The target is a DUF3126 domain-containing protein from a Rhodobiaceae bacterium, or possibly one domain of it. Its site combines a stretch of strands with neighboring loops and helices, and mixes hydrophobic side chains with many acidic ones.

Target sequence: MKNDEVLSIQRYLRMVFENDSINLRKKDSESNMVNFFVSEENFGEISKDIDPDELDISYSLNVPLKKSLKDTDSLENTLRKIFENSKIILSERGSIEDSKEVTISKTDGDDEFIGVVFEDDNDSCTFSMPILDFDL

The starting binder is a 119-residue nanobody: QVKLQESGGGLVQPGGSLRLSCASSVPIDGFFSRGWYRQAPGKQRELVAGIKTFRSTGYADSVKGRFTISRDDAKNTVFLQMNSLTTEDTAVYYCNALVLTGREFKRYWGQGTQVTVSS

Predicted starting complex, target first:
């Protein structure tokens, strides 16, 4: 990923989460992945989606969590702590039990759907957030 | 399976207007985003405009102030209002959706609609 891409994604994430402690750190200049830090702790990574058809460019933030999806309050508090953002909300996906929707509550009344927490195999889950070309 | 169908393309004179529509075969529940892309002959496909489920929008610099993306949730349709068209806007316009399907975000594309701006 190029430096300008990384800086644009960092600015976007800082705006969405209202958190200037978010910083992205390259693994190397050739990688389509960067490390996702809040302050000095690595919580996950951002990957560039290489579409085989090259029809669009998108990125994905993935933050693995050592929490069961079944304990919604504990999971929600964990996300709020990681991102240093008290406006993060988890919502049920109807009858779907292996994932939850993640939104950020807004003071102007319109919440922002940012991603999903998916259950993994071992009582853990991953927060996954698409980052779109028109977000940057 | 999500299917997207564009309409509203055609021939228009410079300075004219067109309104593109993209209808979805399924309700918009599970959509993360929808958008418009275009491809001119000999060029790569490029972003035109996008809209998220919670109405956040974005535009390419080349169309800001001239184009407006909007949606009608009751009709499962997204629109692109194109004003002050120039010959530079001649392209095939594609509708796109990012949909949360089971455990993944999947991207779907329409077949495209031709827009030709010519005197």
């Amino acid at each position: 990923m190029k430096n300008d891409e990384v800086l644009s994604i960092q600015r976007y994430l800082r705006m969405v989460f209202e958190n200037d402690s978010i910083n992205l750190r390259k693994k190397d200049s050739e990688s389509n992945m960067v490390n996702f830090f809040v302050s000095e702790e690595n919580f996950g990574e951002i990957s560039k989606d290489i579409d085989p058809d090259e029809l669009d460019i998108s990125y994905s933030l993935n933050v693995p969590l050592k929490k069961s999806l079944k304990d919604t309050d504990s999971l929600e508090n964990t996300l709020r702590k990681i991102f240093e953002n008290s406006k993060i909300i988890l919502s049920e996906r109807g009858s779907i039990e292996d994932s939850k929707e993640v939104t950020i509550s807004k003071t102007d009344g319109d919440d922002e759907f940012i991603g999903v927490v998916f259950e993994d195999d071992n009582d853990s889950c991953t927060f996954s957030m698409p980052i779109l070309d028109f977000d940057l | 399976q999500v299917k997207l169908q564009e309409s509203g393309g055609g021939l228009v004179q410079p300075g004219g207007s067109l309104r593109l529509s993209c209808a979805s075969s399924v309700p918009i529940d599970g959509f993360f985003s929808r958008g418009w892309y275009r491809q001119a002959p000999g060029k790569q496909r490029e972003l035109v405009a996008g809209i998220k489920t919670f109405r956040s929008t974005g535009y390419a610099d080349s169309v800001k102030g001239r184009f407006t993306i909007s949606r009608d949730d009751a009709k499962n349709t997204v629109f692109l209002q194109m004003n002050s068209l120039t010959t530079e806007d001649t392209a095939v316009y594609y509708c796109n959706a990012l949909v949360l399907t089971g455990r993944e975000f999947k991207r779907y594309w329409g077949q495209g609609t031709q827009v030709t701006v010519s005197s």

Residues are numbered sequentially along each chain, not by an antibody scheme, and all mutations are in the binder. Every structure and every change in binding described here comes from computation, with no measurement to confirm it.

## Variant 1: CDR2 and CDR3

The first variant changes Gly50 to Ser, Phe54 to Leu, Arg103 to Asn and Arg107 to Ser. Gly50 grazes target Phe134, Phe54 lies against target Thr103 and Asp111 through Phe113, and the arginines pair with target Asp98 and Asp56, respectively.

For these mutations, the predicted binding verdict is unfavorable. Hydrogen bonds replace both salt bridges, Leu54 covers less surface, and binder Tyr37 loses its hydrogen bond to target Asp133. Removing positive charge from an acidic interface plausibly contributes.

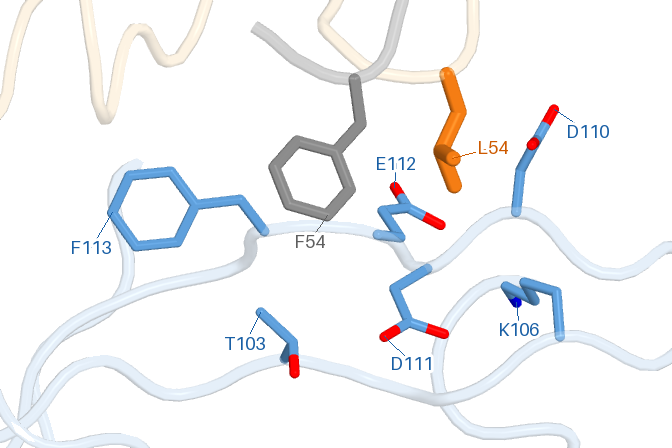
Phe54 to Leu near target Asp111, Glu112 and Phe113, with the old side chain gray, the new one orange and target residues blue. Here and below, any dashes link polar atoms that lie close in one sampled model; a bond that most other predictions lack is treated as absent in the text.

## Variant 2: positions 34 and 50

Arg34 to Asn alters a residue without a lasting target contact, while Gly50 to Thr adds bulk beside target Phe134.

After these mutations, predicted affinity is lower. Thr50 rests on Phe134, but binder Ser33 loses that ring and binder Tyr37 loses target Asp133. A side chain at 50 may crowd this corner.

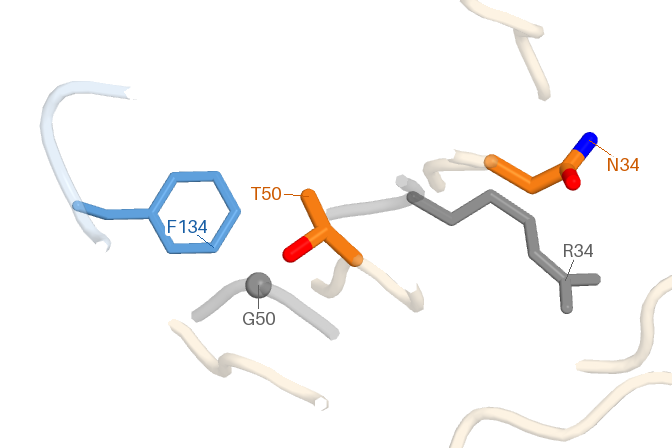
Gly50 to Thr and Arg34 to Asn, with target Phe134.

## Variant 3: all three CDRs

This variant combines Phe32 to Tyr, Ser33 to Thr, Gly50 to Pro and Gly102 to Leu. Phe32 sits on target Phe113, Ile114, Pro130 and Leu132. Ser33 and Gly50 adjoin target Phe134, and the Gly102 backbone hydrogen-bonds to target Arg93.

Its predicted effect is to reduce binding greatly. No reliable pose emerges, so contacts cannot explain the result, although replacing two glycines could strain the backbone.

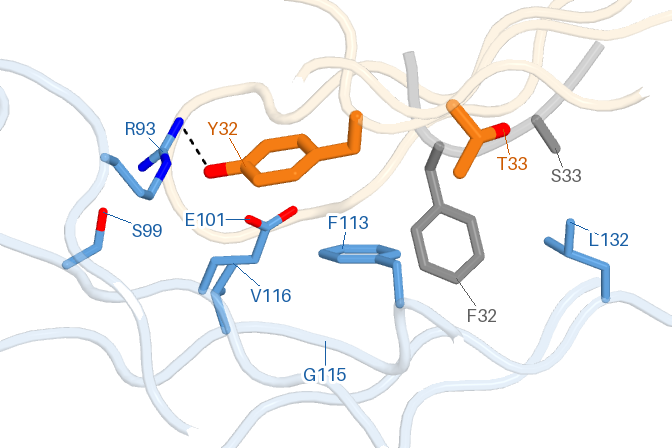
Phe32 to Tyr and Ser33 to Thr, with target Phe113, Val116 and Leu132.

## Variant 4: CDR2 and CDR3

The mutations are Lys52 to Ser, Phe54 to Leu, Glu104 to Arg and Arg107 to Lys. Lys52 engages target Tyr12, Phe134 and Asp135, and Phe54 covers the patch around target Glu112. Glu104 brushes target Phe118, while Arg107 pairs with target Asp56.

The computed verdict is neutral. Lys107 keeps its salt bridge, Arg104 leans on Phe118, and binder Ser56 picks up Asp135. These contacts may offset the loss of the Lys52 bonds and of binder Tyr37's link to target Asp133.

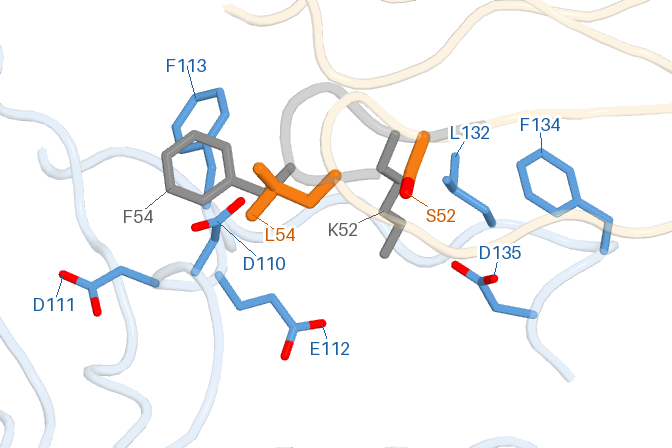
Phe54 to Leu and Lys52 to Ser, with target Glu112, Phe134 and Asp135.

## Variant 5: positions 50 and 58

Gly50 to Ser and Gly58 to Asp replace two glycines at the edge of target Phe134.

With both in place, affinity is expected to be lower. Neither new residue holds a target contact, and binder Ser33 and Tyr37 again lose target Phe134 and Asp133, respectively. Added bulk, or negative charge near an acidic surface, could be responsible.

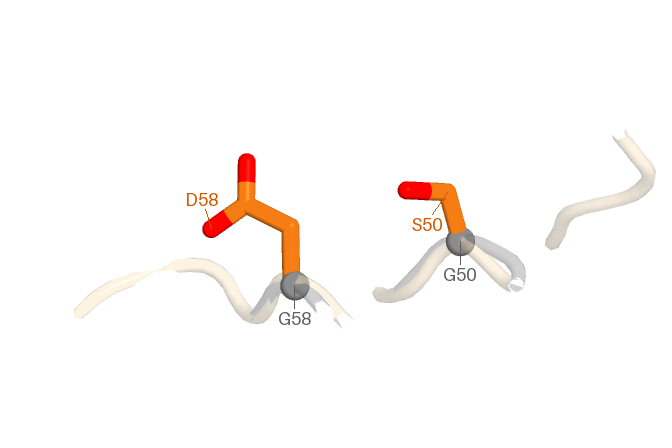
Gly58 to Asp and Gly50 to Ser, with the old binder laid onto the new pose and no target residue close enough to draw.

## Variant 6: position 53

Thr53 to Arg lengthens a CDR2 residue that has no stable contact with the target.

Relative to the starting design, this is predicted to improve binding. Arg53 forms a salt bridge with target Glu101 and lies against target Phe113, while binder Arg103 gains a bridge to target Asp120. Arginine probably suits the spot because its long stem can cover a ring as its tip reaches an acid. This variant becomes the running best.

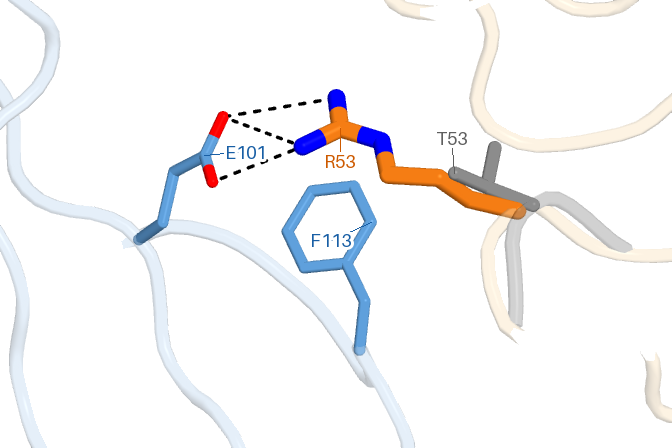
Thr53 to Arg, with target Glu101 and Phe113.

## Variant 7: positions 54 and 56

Phe54 to Ile removes the ring lying on target Asp111 through Phe113, and Ser56 to Phe adds one at an unengaged position.

The modelled verdict on this pair is neutral. Ile54 contacts target Asp110 and Asp111, and Phe56 meets target Phe134 as binder Ser33 leaves it. Contacts seem to be traded with little net gain, and the running best stands.

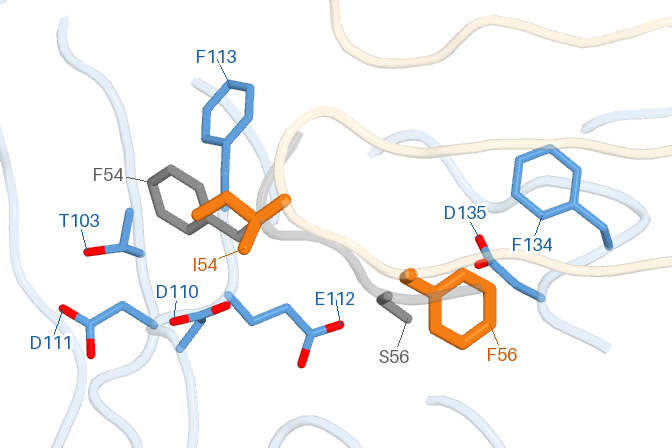
Phe54 to Ile and Ser56 to Phe, with target Asp110, Asp111 and Phe134.

## Variant 8: CDR2 and CDR3

This variant changes Lys52 to His, Ser56 to Arg, Lys106 to Asn and Arg107 to Lys. Lys52 contacts target Tyr12, Phe134 and Asp135, Arg107 pairs with target Asp56, and the other two have no persistent partner.

After these mutations, computed affinity is higher. Arg56 bridges target Glu112 and Asp135 and hydrogen-bonds to Tyr12. His52 retains Phe134 and hydrogen-bonds to Asp135, while Lys107 keeps its salt bridge. A cation between two acids is an attractive explanation, but no mutation is isolated. All four enter the running best.

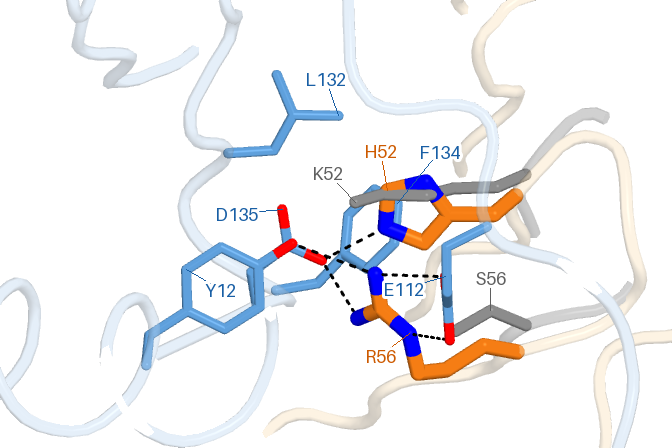
Lys52 to His and Ser56 to Arg, with target Tyr12, Glu112 and Asp135.

## Variant 9: position 98

Leu98 to Thr shortens a CDR3 side chain resting on target Pro130 and Leu132.

The mutation does essentially nothing to predicted binding. Thr98 only skims Leu132, which suggests that the leucine's packing contributes little. The running best keeps Leu98.

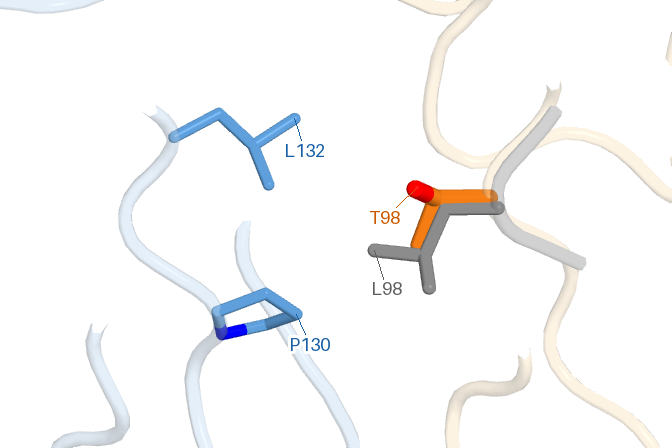
Leu98 to Thr, with target Pro130 and Leu132.

## Variant 10: all three CDRs

Here the mutations are Phe31 to Trp, Arg55 to Phe, Gly58 to Phe and Phe105 to Leu. The first three lightly touch target Phe113, Asp110 and Phe134, respectively. Phe105 spans target Phe113, Gly115, Val116 and Pro130.

The predicted verdict is unfavorable. Trp31 and Phe55 remain peripheral, and Leu105 retains only Pro130. Phe58 reaches Phe134, but the contacts of binder Ser33 and Tyr37 disappear. Either these losses or the thinner hydrophobic packing could account for the decline.

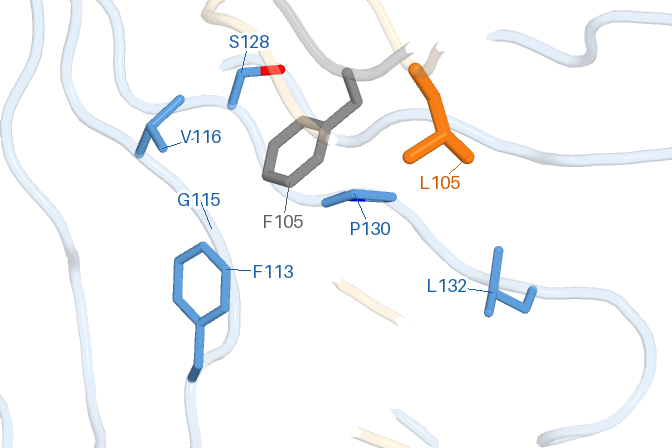
Phe105 to Leu, with target Phe113, Gly115, Val116 and Pro130.

## Variant 11: position 56

Arg56 to Lys alters the residue linking target Tyr12, Glu112 and Asp135.

After this mutation, predicted affinity is about the same. Lys56 keeps only the Glu112 salt bridge, so positive charge may matter more here than arginine's full network. Arg56 stays in the running best.

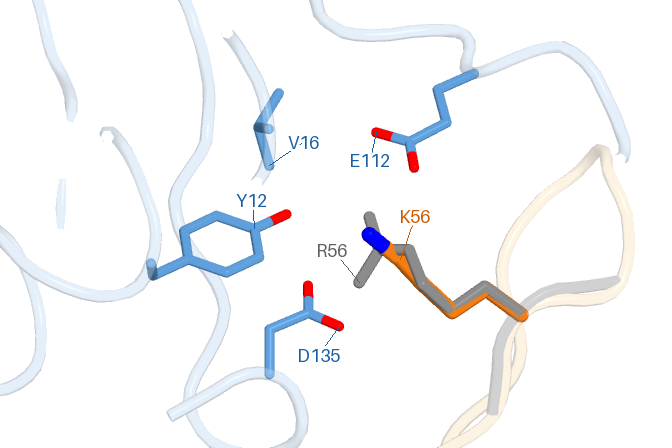
Arg56 to Lys, with target Tyr12, Glu112 and Asp135.

## Variant 12: all three CDRs

This variant joins Phe32 to Tyr, Arg53 to Asp, Phe54 to Asn and Leu100 to Lys. Phe32, Arg53 and Phe54 all touch target Phe113, and Arg53 also pairs with target Glu101. Leu100 lies on target Arg93 and Val116.

The combination is expected to reduce binding sharply. Tyr32 keeps its packing, but Asp53 disengages and Asn54 makes only glancing contacts. Lys100 takes over Glu101 and Phe113 while giving up the leucine's partners. Charge reversal at 53 is a likely contributor, given the earlier predicted gain from arginine there.

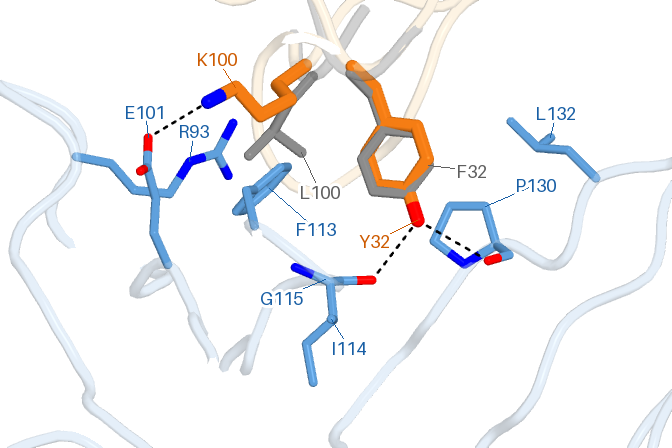
Phe32 to Tyr and Leu100 to Lys, with target Glu101, Phe113 and Pro130.

## Variant 13: position 103

Arg103 to Trp replaces a residue that rests on target Phe118 and hydrogen-bonds to the backbone of target Glu119.

For this mutation, the computed verdict is neutral. Trp103 lies against target Asp98 and Phe118, and its broad ring may compensate for the lost hydrogen bond. The running best retains arginine.

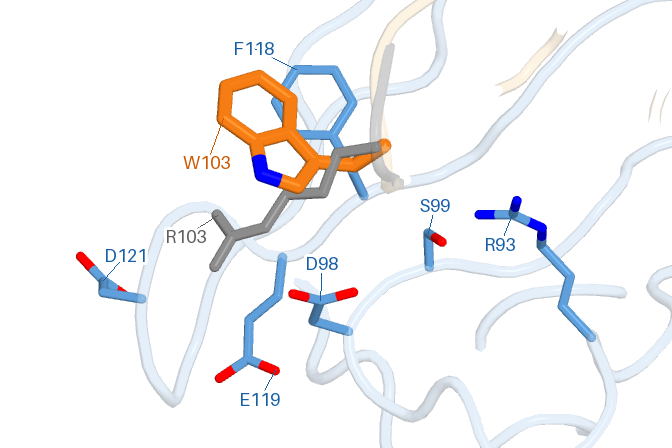
Arg103 to Trp, with target Asp98, Phe118 and Glu119.

## Variant 14: position 32

Phe32 to Tyr, now alone, adds a hydroxyl to the ring on target Phe113, Ile114, Pro130 and Leu132.

Modelled affinity is about the same afterward, and Phe32 is kept. Tyr32 preserves the packing and hydrogen-bonds to the backbone of Ile114 and Pro130, perhaps just repaying the cost of removing its hydroxyl from water. The large predicted losses in variants 3 and 12 therefore probably stem from their other mutations.

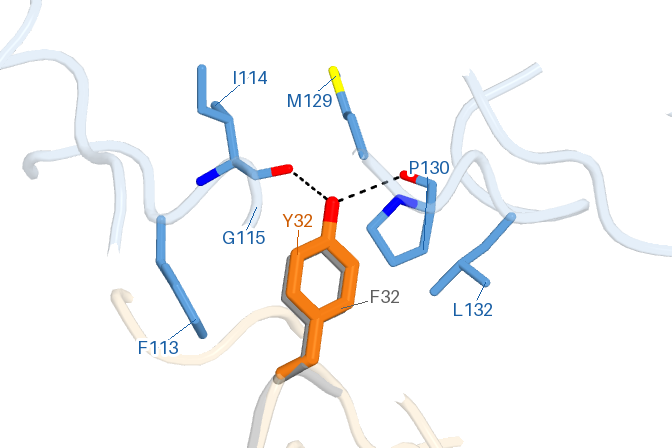
Phe32 to Tyr, with target Phe113, Ile114, Pro130 and Leu132.

## Variant 15: positions 103 and 105

Arg103 to Leu accompanies Phe105 to Tyr. The arginine contacts target Phe118 and Glu119, and the phenylalanine covers target Phe113, Gly115, Val116 and Pro130.

Relative to the running best, the pair is predicted to reduce binding. Leu103 keeps Phe118, but Tyr105 has no lasting contact, and binder Leu100 and Gly102 both lose target Arg93. The hydroxyl may fit this nonpolar patch poorly, though its effect is not isolated.

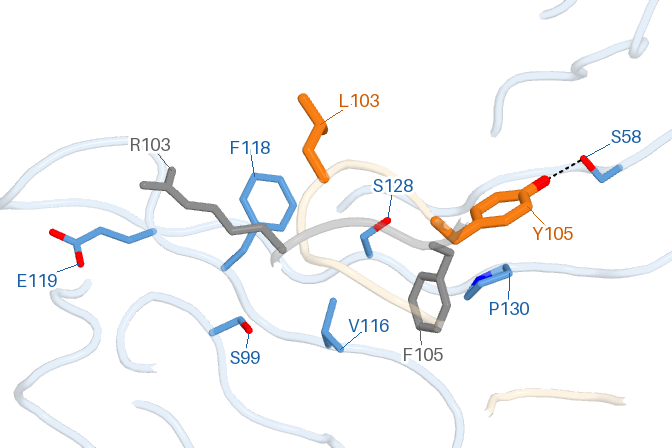
Phe105 to Tyr and Arg103 to Leu, with target Val116, Phe118 and Pro130.

## Variant 16: CDR3

The mutations are Leu98 to Ser, Leu100 to Trp, Arg103 to Val and Phe105 to Gly. Together, the original residues cover the target surface that includes Arg93, Phe113, Val116, Phe118 and Pro130.

The predicted verdict is strongly unfavorable. The pose shifts, Ser98 and Gly105 lose touch with the target, and binder Tyr37 releases target Asp133. Trp100 makes extensive contacts around target Ser128 and Pro130, but one large ring apparently cannot replace packing spread along the loop.

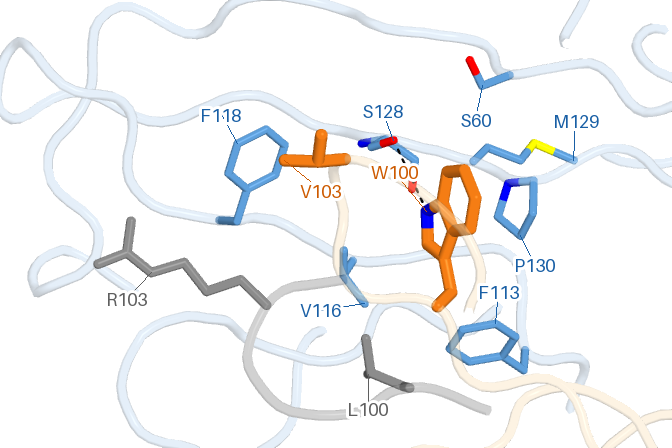
Leu100 to Trp and Arg103 to Val, with target Val116, Phe118, Ser128 and Pro130.

## Variant 17: positions 34 and 54

Arg34 to Met changes a residue now grazing target Phe134, and Phe54 to Ser removes the ring on target Asp111 through Phe113.

After these mutations, predicted affinity is higher. Met34 remains marginal, while Ser54 hydrogen-bonds to target Glu112 and binder Leu100 gains Phe113. A small hydroxyl may suit this acidic edge better than a ring, but either mutation could supply the gain. Both join the running best.

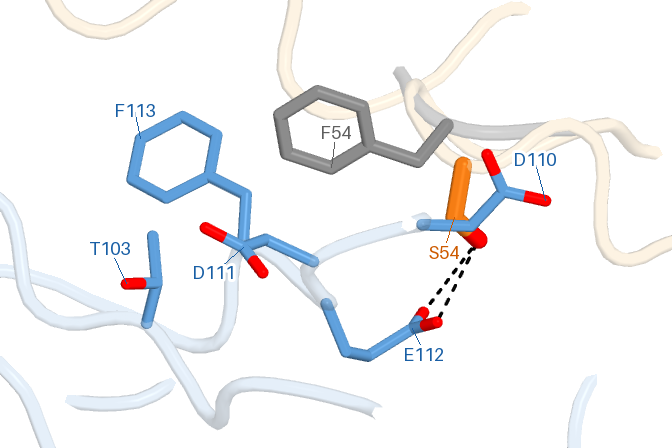
Phe54 to Ser, with target Asp111, Glu112 and Phe113.

## Variant 18: position 58

Gly58 to Phe, on its own, places a ring where glycine only just reaches target Phe134.

The mutation is computed to reduce binding. Phe58 packs against Phe134, but binder Ser33 loses that contact and binder Tyr37 loses target Asp133. As in variant 10, the added bulk appears to displace existing interactions.

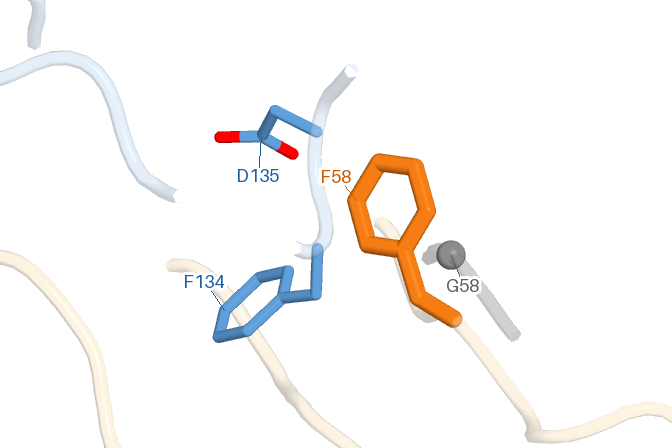
Gly58 to Phe, with target Phe134 and Asp135.

## The final design

Variant 17 is the best overall, with a confidently modelled interface and far better predicted binding than the start. It carries Arg34 to Met, Lys52 to His, Thr53 to Arg, Phe54 to Ser, Ser56 to Arg, Lys106 to Asn and Arg107 to Lys.

Final sequence: QVKLQESGGGLVQPGGSLRLSCASSVPIDGFFSMGWYRQAPGKQRELVAGIHRSRRTGYADSVKGRFTISRDDAKNTVFLQMNSLTTEDTAVYYCNALVLTGREFNKYWGQGTQVTVSS

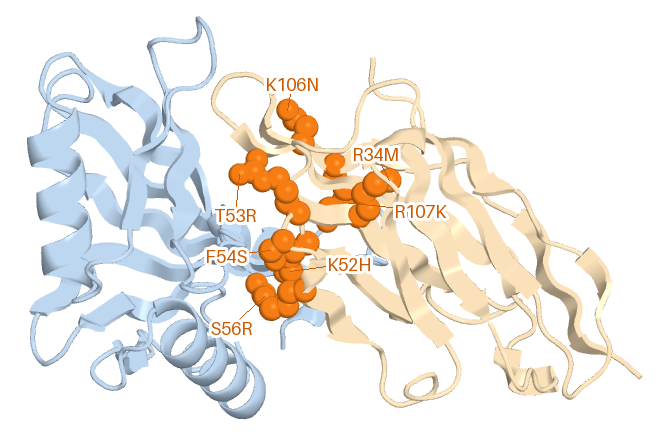
The final complex, with the target pale blue, the binder pale orange and side chains that differ from the start as orange spheres.

The predictions favor a hydrophobic center ringed by positive and polar groups. Binder positions 32, 100 and 105 cover the target surface around Phe113, Val116 and Pro130. Position 32 accepts Phe or Tyr, whereas every variant replacing Leu100 or Phe105 fares worse, always with other mutations present. Binder positions 98 and 103 are more permissive, tolerating Thr and Trp, respectively.

At the rim, the best-supported choice is binder Arg53 facing target Glu101. The models also favor Arg or Lys at binder positions 56 and 107, facing target Glu112 and Asp56, respectively. Less certainly, they favor hydrogen bonds from binder His52 and Ser54 to target Asp135 and Glu112.

They disfavor new acidic side chains in CDR2, wholesale replacement of the CDR3 packing, and bulk at binder positions 50 and 58. Glycine at both appears to leave room for binder Ser33 and Tyr37 to settle against target Phe134 and Asp133.